Engineer: A helix-borne tryptophan stands out at this site on the PBSX family phage terminase large subunit from Glaesserella parasuis. The binder is a 75-residue minibinder.

Target: MKIQLNLPPKLIPVFTQQNVRYRGAYGGRGSAKTRTFAKMTAVVAYQRAMQGESGVILCGREFMNSLEDSSLEEIKQAIQSEEWLADFFDVGEKYVRTKCGRISYIFTGLRHNLDSIKSKARILLAWIDEAESVSEMAWRKLLPTVRENGSEIWLTWNPEKKGSATDLRFRQHQDESMAIVEMNYSDNPWFPDVLKQERLRD

Starting binder: MNKEQKKLLKLMEKVDKKHKKGKKIKKDDDYYTPKDKKNKDKDLERLKAFKAPANIPAIVVYNKKTGKFALELEL

The predicted pose of the binder on its target:
């Protein structure tokens, strides 16, 4: 059976570039990039499980005081938006995993939890949302933790400061291992400028 | 972004511009010459050469009905 996943046009090259370590998108301020990356993590989990692979998808932020601060809800909504994903995943209040048991999501803050994950889990993919706030130290800890052959690190962020760790690593100094694009407000048809101003007031 | 992804972006832009031009002109199937229609279909087939890696086995398609690009997966 064939299905179609609609993506913002600029994000299609992000998910079609071969042999990369990093995939990412920055700017745009709306949730379109976050929703897209959340869904694509579930697509990867589906495909890896169908290929007989086991492991985890790590969803991280610099700080995570509770699951409410995580990407968990975005992952749930992405899975529920596609019937074939919803049929494949066991989605609970505080967890997401494939029904076959092969692949689970882990939601973590990057400062405090990586040593326990590193010793216990085969990380197939890491997705770092709100990556602007990720410190250089957190990047230095994360990168060796995601060490499986063929593993990737995905990141989404809204730049705030030139010279932030994320800006230096992934915006200013890109190489062939990176498939990273800039979004802008014109690339988000669901978030007109007028509505954006009203939402900022909230 | 490598050379292949730049080629993809240029092809996507070409396909999108042709679609928009077609809608801007009130048309039936006879507006485009047979050659123009054949060239449009050729560009749509060229999109399919761009595909996700094995862990996301999908091809790039353009949905003429919605005017949107998509990744197409075989389940």
């Amino acid at each position: 059976m064939k299905i179609q996943l609609n993506l913002p046009p600029k994000l299609i090259p992000v998910f079609t570039q071969q042999n990369v370590r990093y995939r990412g998108a920055y700017g745009g301020r709306g949730s379109a990039k976050t929703r897209t990356f959340a869904k694509m993590t579930a697509v990867v989990a589906y495909q890896r499980a169908m290929q007989g692979e086991s492991g985890v998808i790590l969803c991280g932020r610099e700080f995570m005081n509770s699951l409410e601060d995580s990407s968990l809800e975005e992952i749930k909504q992405a899975i529920q938006s596609e019937e074939w994903l919803a049929d494949f995943f066991d989605v609970g209040e505080k967890y997401v995993r494939t029904k076959c048991g092969r692949i689970s999501y882990i939601f973590t803050g990057l400062r405090h939890n990586l040593d326990s994950i590193k010793s216990k889990a085969r990380i197939l993919l890491a997705w770092i949302d709100e990556a602007e706030s990720v410190s250089e130290m957190a990047w230095r800890k994360l990168l060796p933790t995601v060490r499986e052959n063929g593993s990737e690190i995905w990141l989404t962020w809204n730049p705030e400061k030139k010279g932030s760790a994320t800006d230096l690593r992934f915006r200013q100094h890109q190489d062939e291992s990176m498939a990273i694009v800039e979004m802008n407000y014109s690339d988000n048809p669901w978030f007109p400028d007028v509505l954006k101003q009203e939402r900022l007031r909230d | 972004m490598n050379k292949e992804q730049k080629k993809l972006l240029k092809l996507m832009e070409k396909v999108d511009k042709k679609h928009k031009k077609g809608k801007k002109i009130k048309k039936d199937d006879d507006y485009y010459t047979p050659k123009d229609k054949k060239n449009k279909d050729k560009d749509l087939e060229r999109l399919k050469a761009f595909k996700a890696p094995a862990n996301i086995p999908a091809i790039v398609v353009y949905n003429k009905k919605t005017g949107k690009f998509a990744l197409e997966l075989e389940l």

Analyst: That is the target's Trp84, touched by binder Leu75. The binder's last strand pairs with the target's first, and its helix lies against target Pro9, Ile12 and Pro13. Every structure and outcome here is computed, not measured.

Engineer: Each mutant is built on and compared with the incumbent, the best binder so far. Is p.Met12Gln+p.Ala54Asp expected to increase affinity?

Analyst: No, a large decrease is expected, with no reliable binding pose. Helix residue Met12 loses its nonpolar fit against target Pro9 and Ile12, and a charge enters the loop whose backbone bonds to target Gln51. Either could matter.

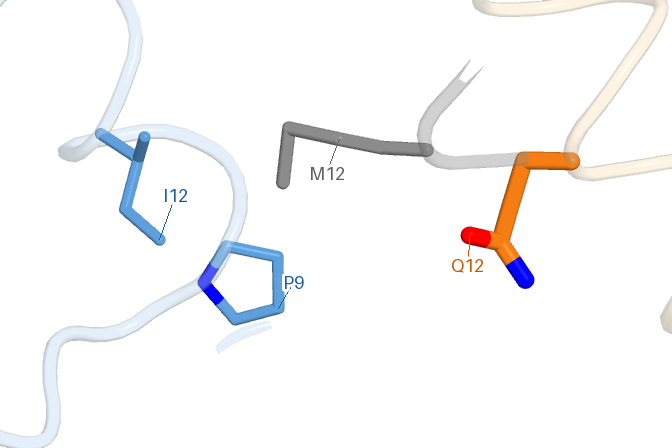
p.Met12Gln by target Pro9 and Ile12, with the old side chain gray, the new orange and target residues blue. The close-ups each come from a single predicted structure, whose polar contacts are dashed; the text goes by what most predictions agree on, which may be fewer bonds.

Engineer: What does p.Met1Leu+p.Gln5Ile+p.Leu8Glu+p.Asn55Arg do to affinity?

Analyst: It lowers predicted affinity sharply, leaving the pose uncertain. The first three swaps alter residues resting on target Pro13, and Ile5 cannot keep glutamine's hydrogen bond to target Thr16. Arg55 may also repel target Arg48.

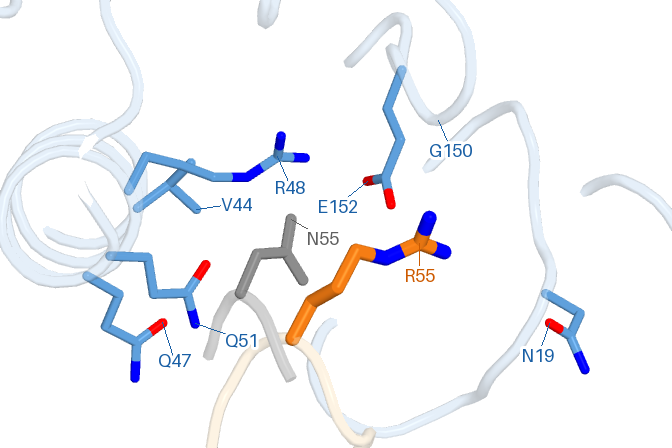
p.Asn55Arg near target Gln47, Arg48 and Gln51.

Engineer: Would p.Met1Asn+p.Leu8Phe+p.Met12Ser+p.Pro53Ala count as affinity-maturing?

Analyst: No, it badly erodes predicted affinity, and no dependable complex emerges. Asn1 and Ser12 plausibly strip nonpolar cover from the target's prolines, Phe8 adds bulk there, and Ala53 removes a ring touching target Gln18.

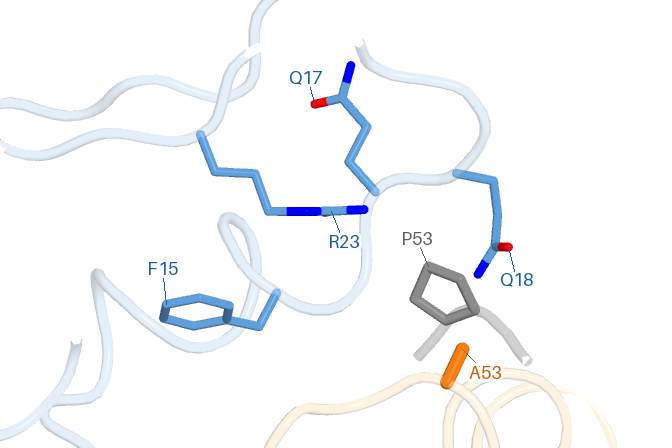
p.Pro53Ala near target Phe15, Gln18 and Arg23.

Engineer: Evaluate p.Met12Ser+p.Glu72Leu: better, worse or equivalent?

Analyst: Much worse in prediction, without a trustworthy pose. Serine may be too short to reach target Pro9, and leucine cannot make the strand's Glu72 hydrogen bond to target Gln4.

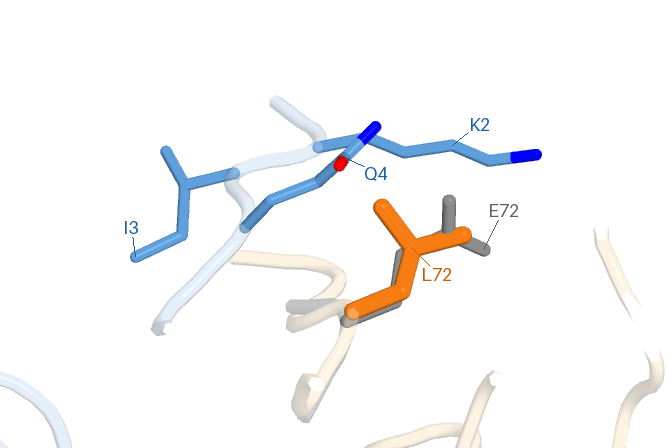
p.Glu72Leu by target Lys2 and Gln4.

Engineer: Could p.Leu71His+p.Leu73Tyr weaken the interaction?

Analyst: Yes, it is predicted to weaken it greatly, and the pose is unresolved. These leucines pair with the target's strand and cover its Ile3, Leu5 and Leu7. More polar rings probably fit that greasy surface poorly.

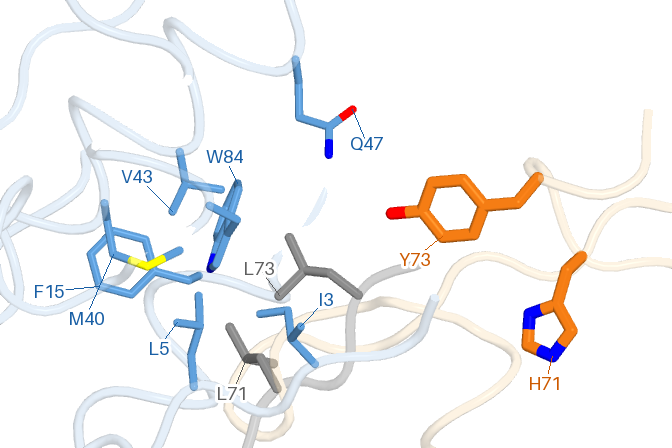
p.Leu71His+p.Leu73Tyr near target Ile3 and Leu5.

Engineer: Is p.Ala70Glu+p.Leu73Val expected to increase affinity?

Analyst: No, a decrease is expected. Val73 keeps the strand pairing, but the shorter side chain loses its packing on target Ile3. Glu70 reaches target Gln4, while binder Val61 and Asn63 let go of it.

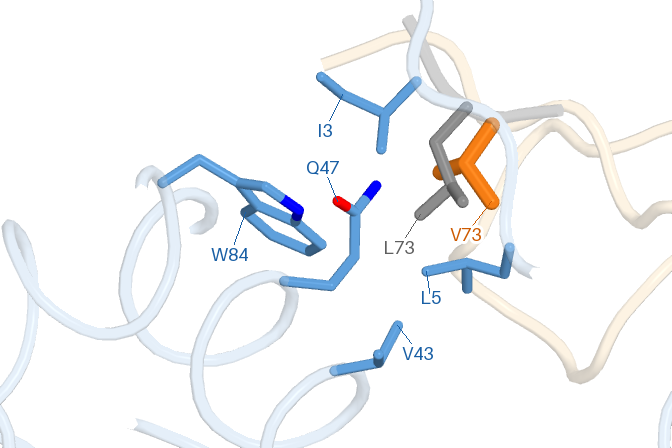
p.Leu73Val near target Ile3 and Leu5.

Engineer: What does p.Lys51Tyr+p.Ala70Ser do to affinity?

Analyst: It raises predicted affinity, and this becomes the incumbent. Lys51, in the binder's first strand, offers just a backbone bond to target Gln18. Tyr51 nestles against target Phe15, Met40, Val43 and Val44, a nonpolar patch suited to a ring, and hydrogen-bonds to that methionine's backbone. Ser70 bonds to target Gln4, which alanine only grazes, so both swaps may contribute.

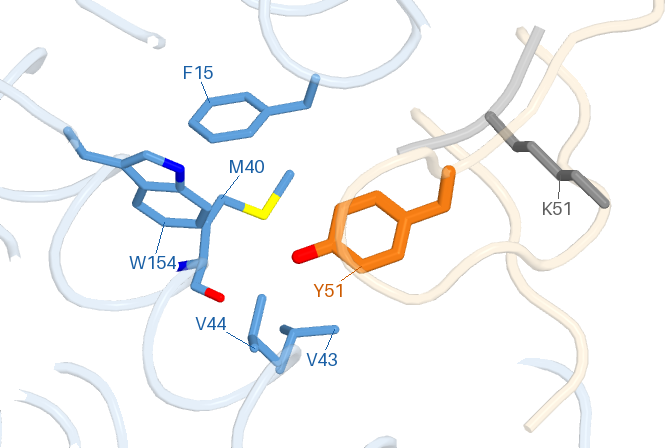
p.Lys51Tyr among target Phe15, Met40, Val43 and Val44.

Engineer: Would p.Glu13Asp+p.Lys20Leu+p.Phe69Tyr+p.Glu72Val mature affinity?

Analyst: No, predicted affinity drops steeply, with no convincing pose. Helix positions 13 and 20 have no steady target contact, so suspicion falls on the hydroxyl added beside target Pro9 and the glutamate removed beside target Gln4.

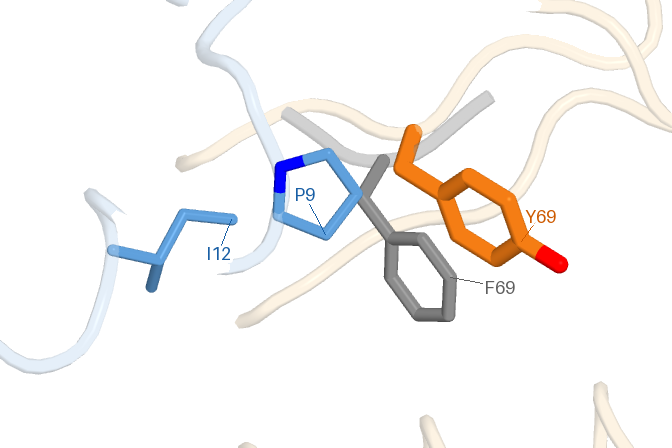
p.Phe69Tyr by target Pro9 and Ile12.

Engineer: Evaluate p.Leu9Phe+p.Asp16Glu+p.Ala54Val+p.Leu73Glu.

Analyst: A far worse predicted binder, with no settled placement. Glu73 puts a charge where leucine covers target Ile3, which is likely costly. Phe9 and Val54 might also crowd target Pro13 and Gln47, respectively.

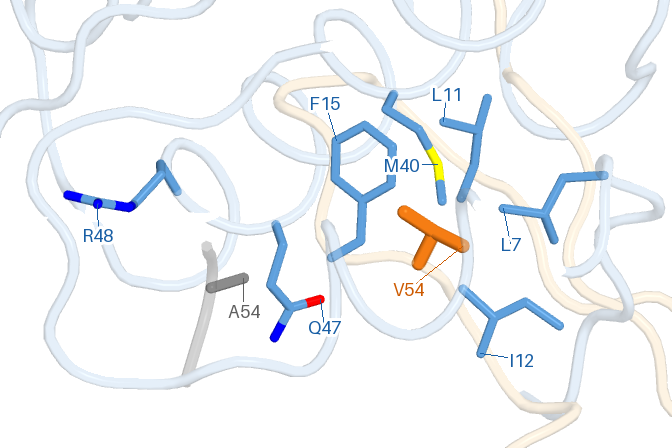
p.Ala54Val near target Met40, Gln47 and Arg48.

Engineer: Could p.Met12Gln+p.Lys64Thr weaken the interaction?

Analyst: Yes, severe weakening is predicted, and the pose becomes unreliable. Methionine's packing on target Pro9 and Ile12 is at stake again. Loop residue Lys64 has no steady target contact, though it might matter to the fold.

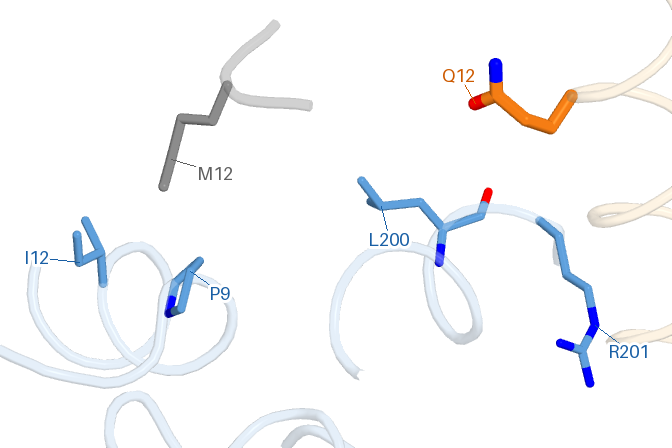
p.Met12Gln near target Pro9 and Ile12.

Engineer: Is p.Met12Gln+p.Asp16Leu+p.Leu44Glu+p.Arg46Tyr expected to increase affinity?

Analyst: Yes, an increase is expected, making this the incumbent. Gln12 gives up target Ile12 but touches target Pro9 and hydrogen-bonds to its backbone. Glu44, in the first strand, adds a bond to target Gln4 where leucine has no steady contact. Leu16 and Tyr46 do not engage the target, and Tyr51 leaves target Phe15 and Met40. Since Gln12 also appears in two losing mutants, its value seems to depend on its company.

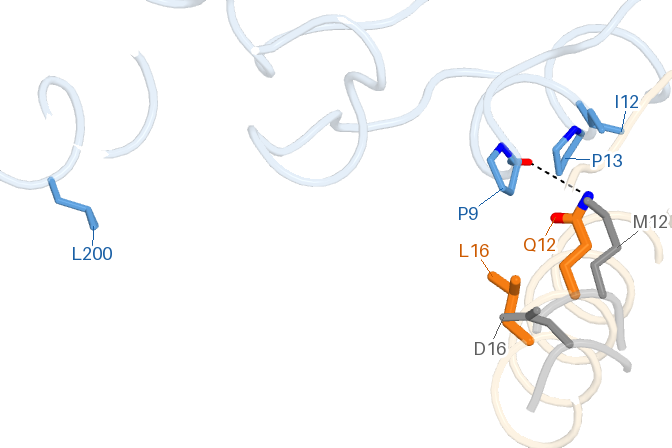
p.Met12Gln+p.Asp16Leu near target Pro9, Ile12 and Pro13.

Engineer: What does p.Leu9Met+p.Pro53Val+p.Ile56Thr+p.Glu74Val do to affinity?

Analyst: It greatly lowers predicted affinity, with no credible pose. Pro53 now sits against target Phe15, Arg23 and Trp154, a fit valine may not match. The other swaps alter contacts with target Pro13, Gln47 and Lys2, so blame stays uncertain.

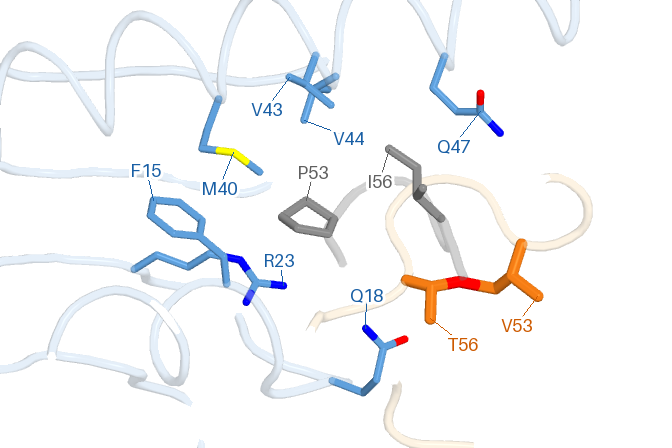
p.Pro53Val+p.Ile56Thr near target Phe15, Arg23 and Gln47.

Engineer: Would p.Gln12Trp+p.Tyr51Gln be affinity-maturing?

Analyst: No, it heavily erodes predicted affinity. Trp12 reaches target Ile12 and Pro13 but forfeits the bond to target Pro9, while Gln51 keeps tyrosine's contact with target Gln18. Binder Met1 loses target Pro13, Val14 and Met178, perhaps because the bulky ring displaces the helix.

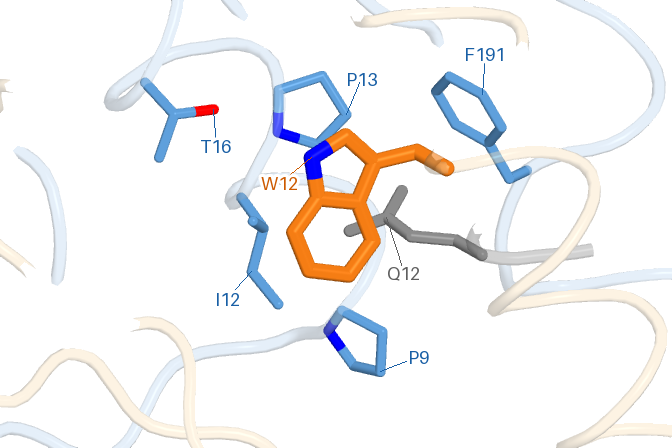
p.Gln12Trp by target Pro9, Ile12 and Pro13.

Engineer: Evaluate p.Gln5Arg+p.Phe69Val+p.Leu73Glu+p.Glu74Tyr.

Analyst: Much worse by prediction, with the pose in doubt. Gln5's hydrogen bonds to target Thr16 are at risk, Val69 offers target Pro9 less surface, and Glu73 again brings charge to target Ile3 and Leu5.

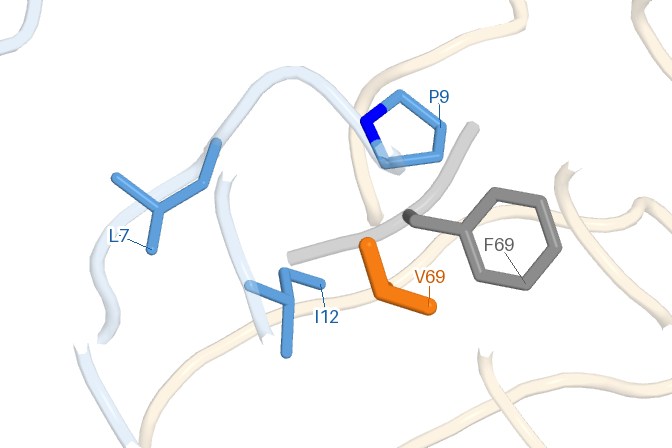
p.Phe69Val near target Leu7, Pro9 and Ile12.

Engineer: Could p.Glu44Ile+p.Phe69Tyr weaken the interaction?

Analyst: Yes, substantial weakening is predicted. Ile44 cannot hydrogen-bond to target Gln4. Tyr69 keeps phenylalanine's contacts and adds target Ile12, yet the pose shifts and binder Met1 loses target Pro13, Val14 and Met178. Either swap could drive that shift.

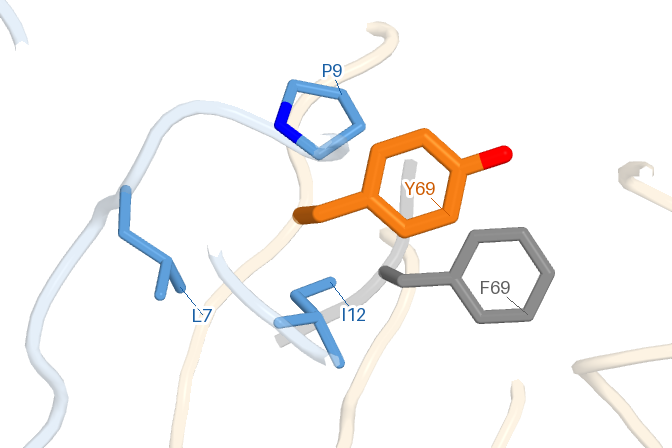
p.Phe69Tyr by target Leu7, Pro9 and Ile12.

Engineer: Is p.Asp29Lys+p.Glu74Asp expected to increase affinity?

Analyst: No, a decrease is expected. Glu74 lies against target Lys2, which the shorter aspartate only brushes despite having the same charge. Loop position 29 makes no steady contact either way. Binder Met1 and Asn2 also lose contacts, for no evident reason.

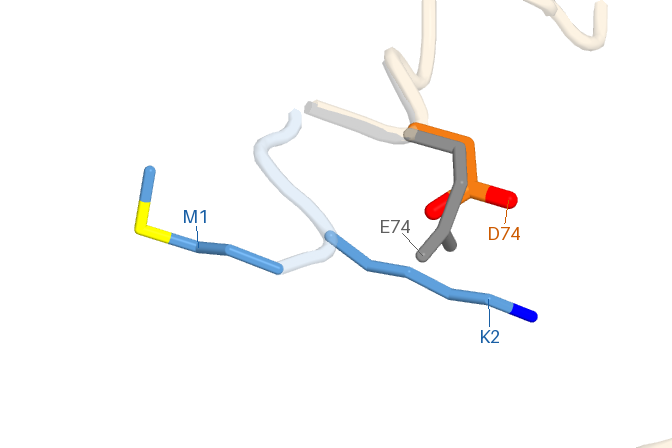
p.Glu74Asp by target Met1 and Lys2.

Engineer: What does p.Leu9Ala+p.Leu71Gln+p.Glu74Tyr+p.Leu75Ile do to affinity?

Analyst: It lowers predicted affinity steeply. Ala9 loses leucine's contacts with target Lys10 and Pro13, and Ile75 drops its packing on target Met1 and Gln47. Tyr74 still touches target Lys2, but without the complementary charge. Gln71 keeps the strand pairing and adds a bond to target Leu7's backbone, apparently not enough to compensate.

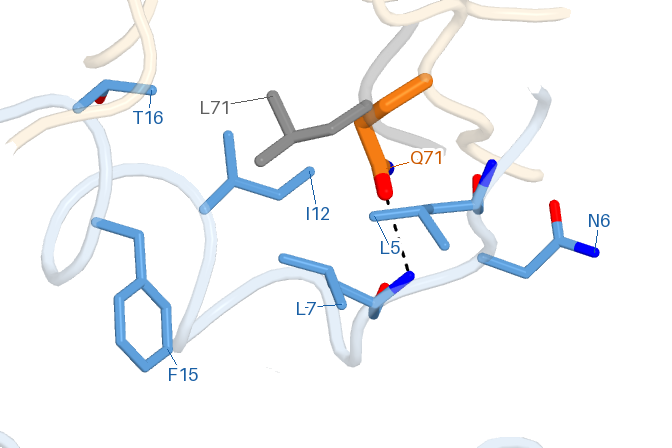
p.Leu71Gln near target Leu5, Leu7 and Ile12.

Engineer: Which design comes out best?

Analyst: The incumbent carrying p.Met12Gln+p.Asp16Leu+p.Leu44Glu+p.Arg46Tyr+p.Lys51Tyr+p.Ala70Ser. It is predicted to bind far better than the start, with a confidently modelled interface.

Final binder: MNKEQKKLLKLQEKVLKKHKKGKKIKKDDDYYTPKDKKNKDKDEEYLKAFYAPANIPAIVVYNKKTGKFSLELEL

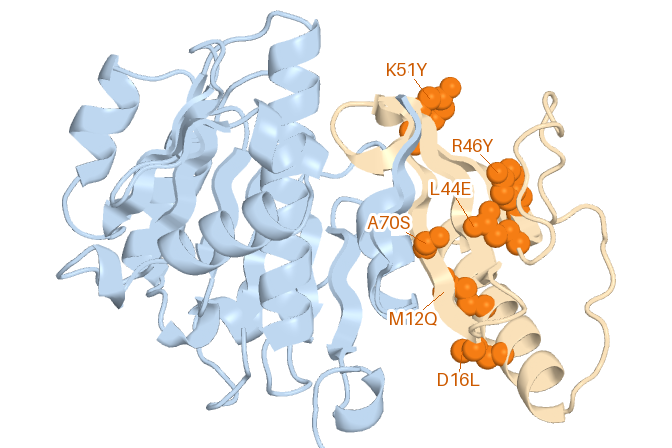
The final complex, with the target pale blue, the binder pale orange and side chains that differ from the start as orange spheres.

Engineer: What does this target want from a binder?

Analyst: No swap appears alone, so individual preferences are inferences. The predictions favor a strand paired with the target's first seven residues through binder Phe69, Leu71, Leu73 and Leu75, whose nonpolar side chains cover target Pro9, Leu7, Leu5, Ile3 and Trp84. Polar partners suit the target strand's alternating residues: binder Glu44 and Glu72 for target Gln4, and the long, acidic Glu74 for target Lys2.

On the helix side, they favor nonpolar Met1, Leu8 and Leu9 around target Pro13, Gln5 bonding to target Thr16, and, in the final context, Gln12 at target Pro9. Binder Pro53 covers target Phe15 and Trp154. Tyr51 and Ser70 arrive together in a gain, though their contacts later change.

They disfavor mutants that shorten, enlarge or charge position 73, replace Phe69, put serine or tryptophan at 12, or trim the side chains at 9 and 74.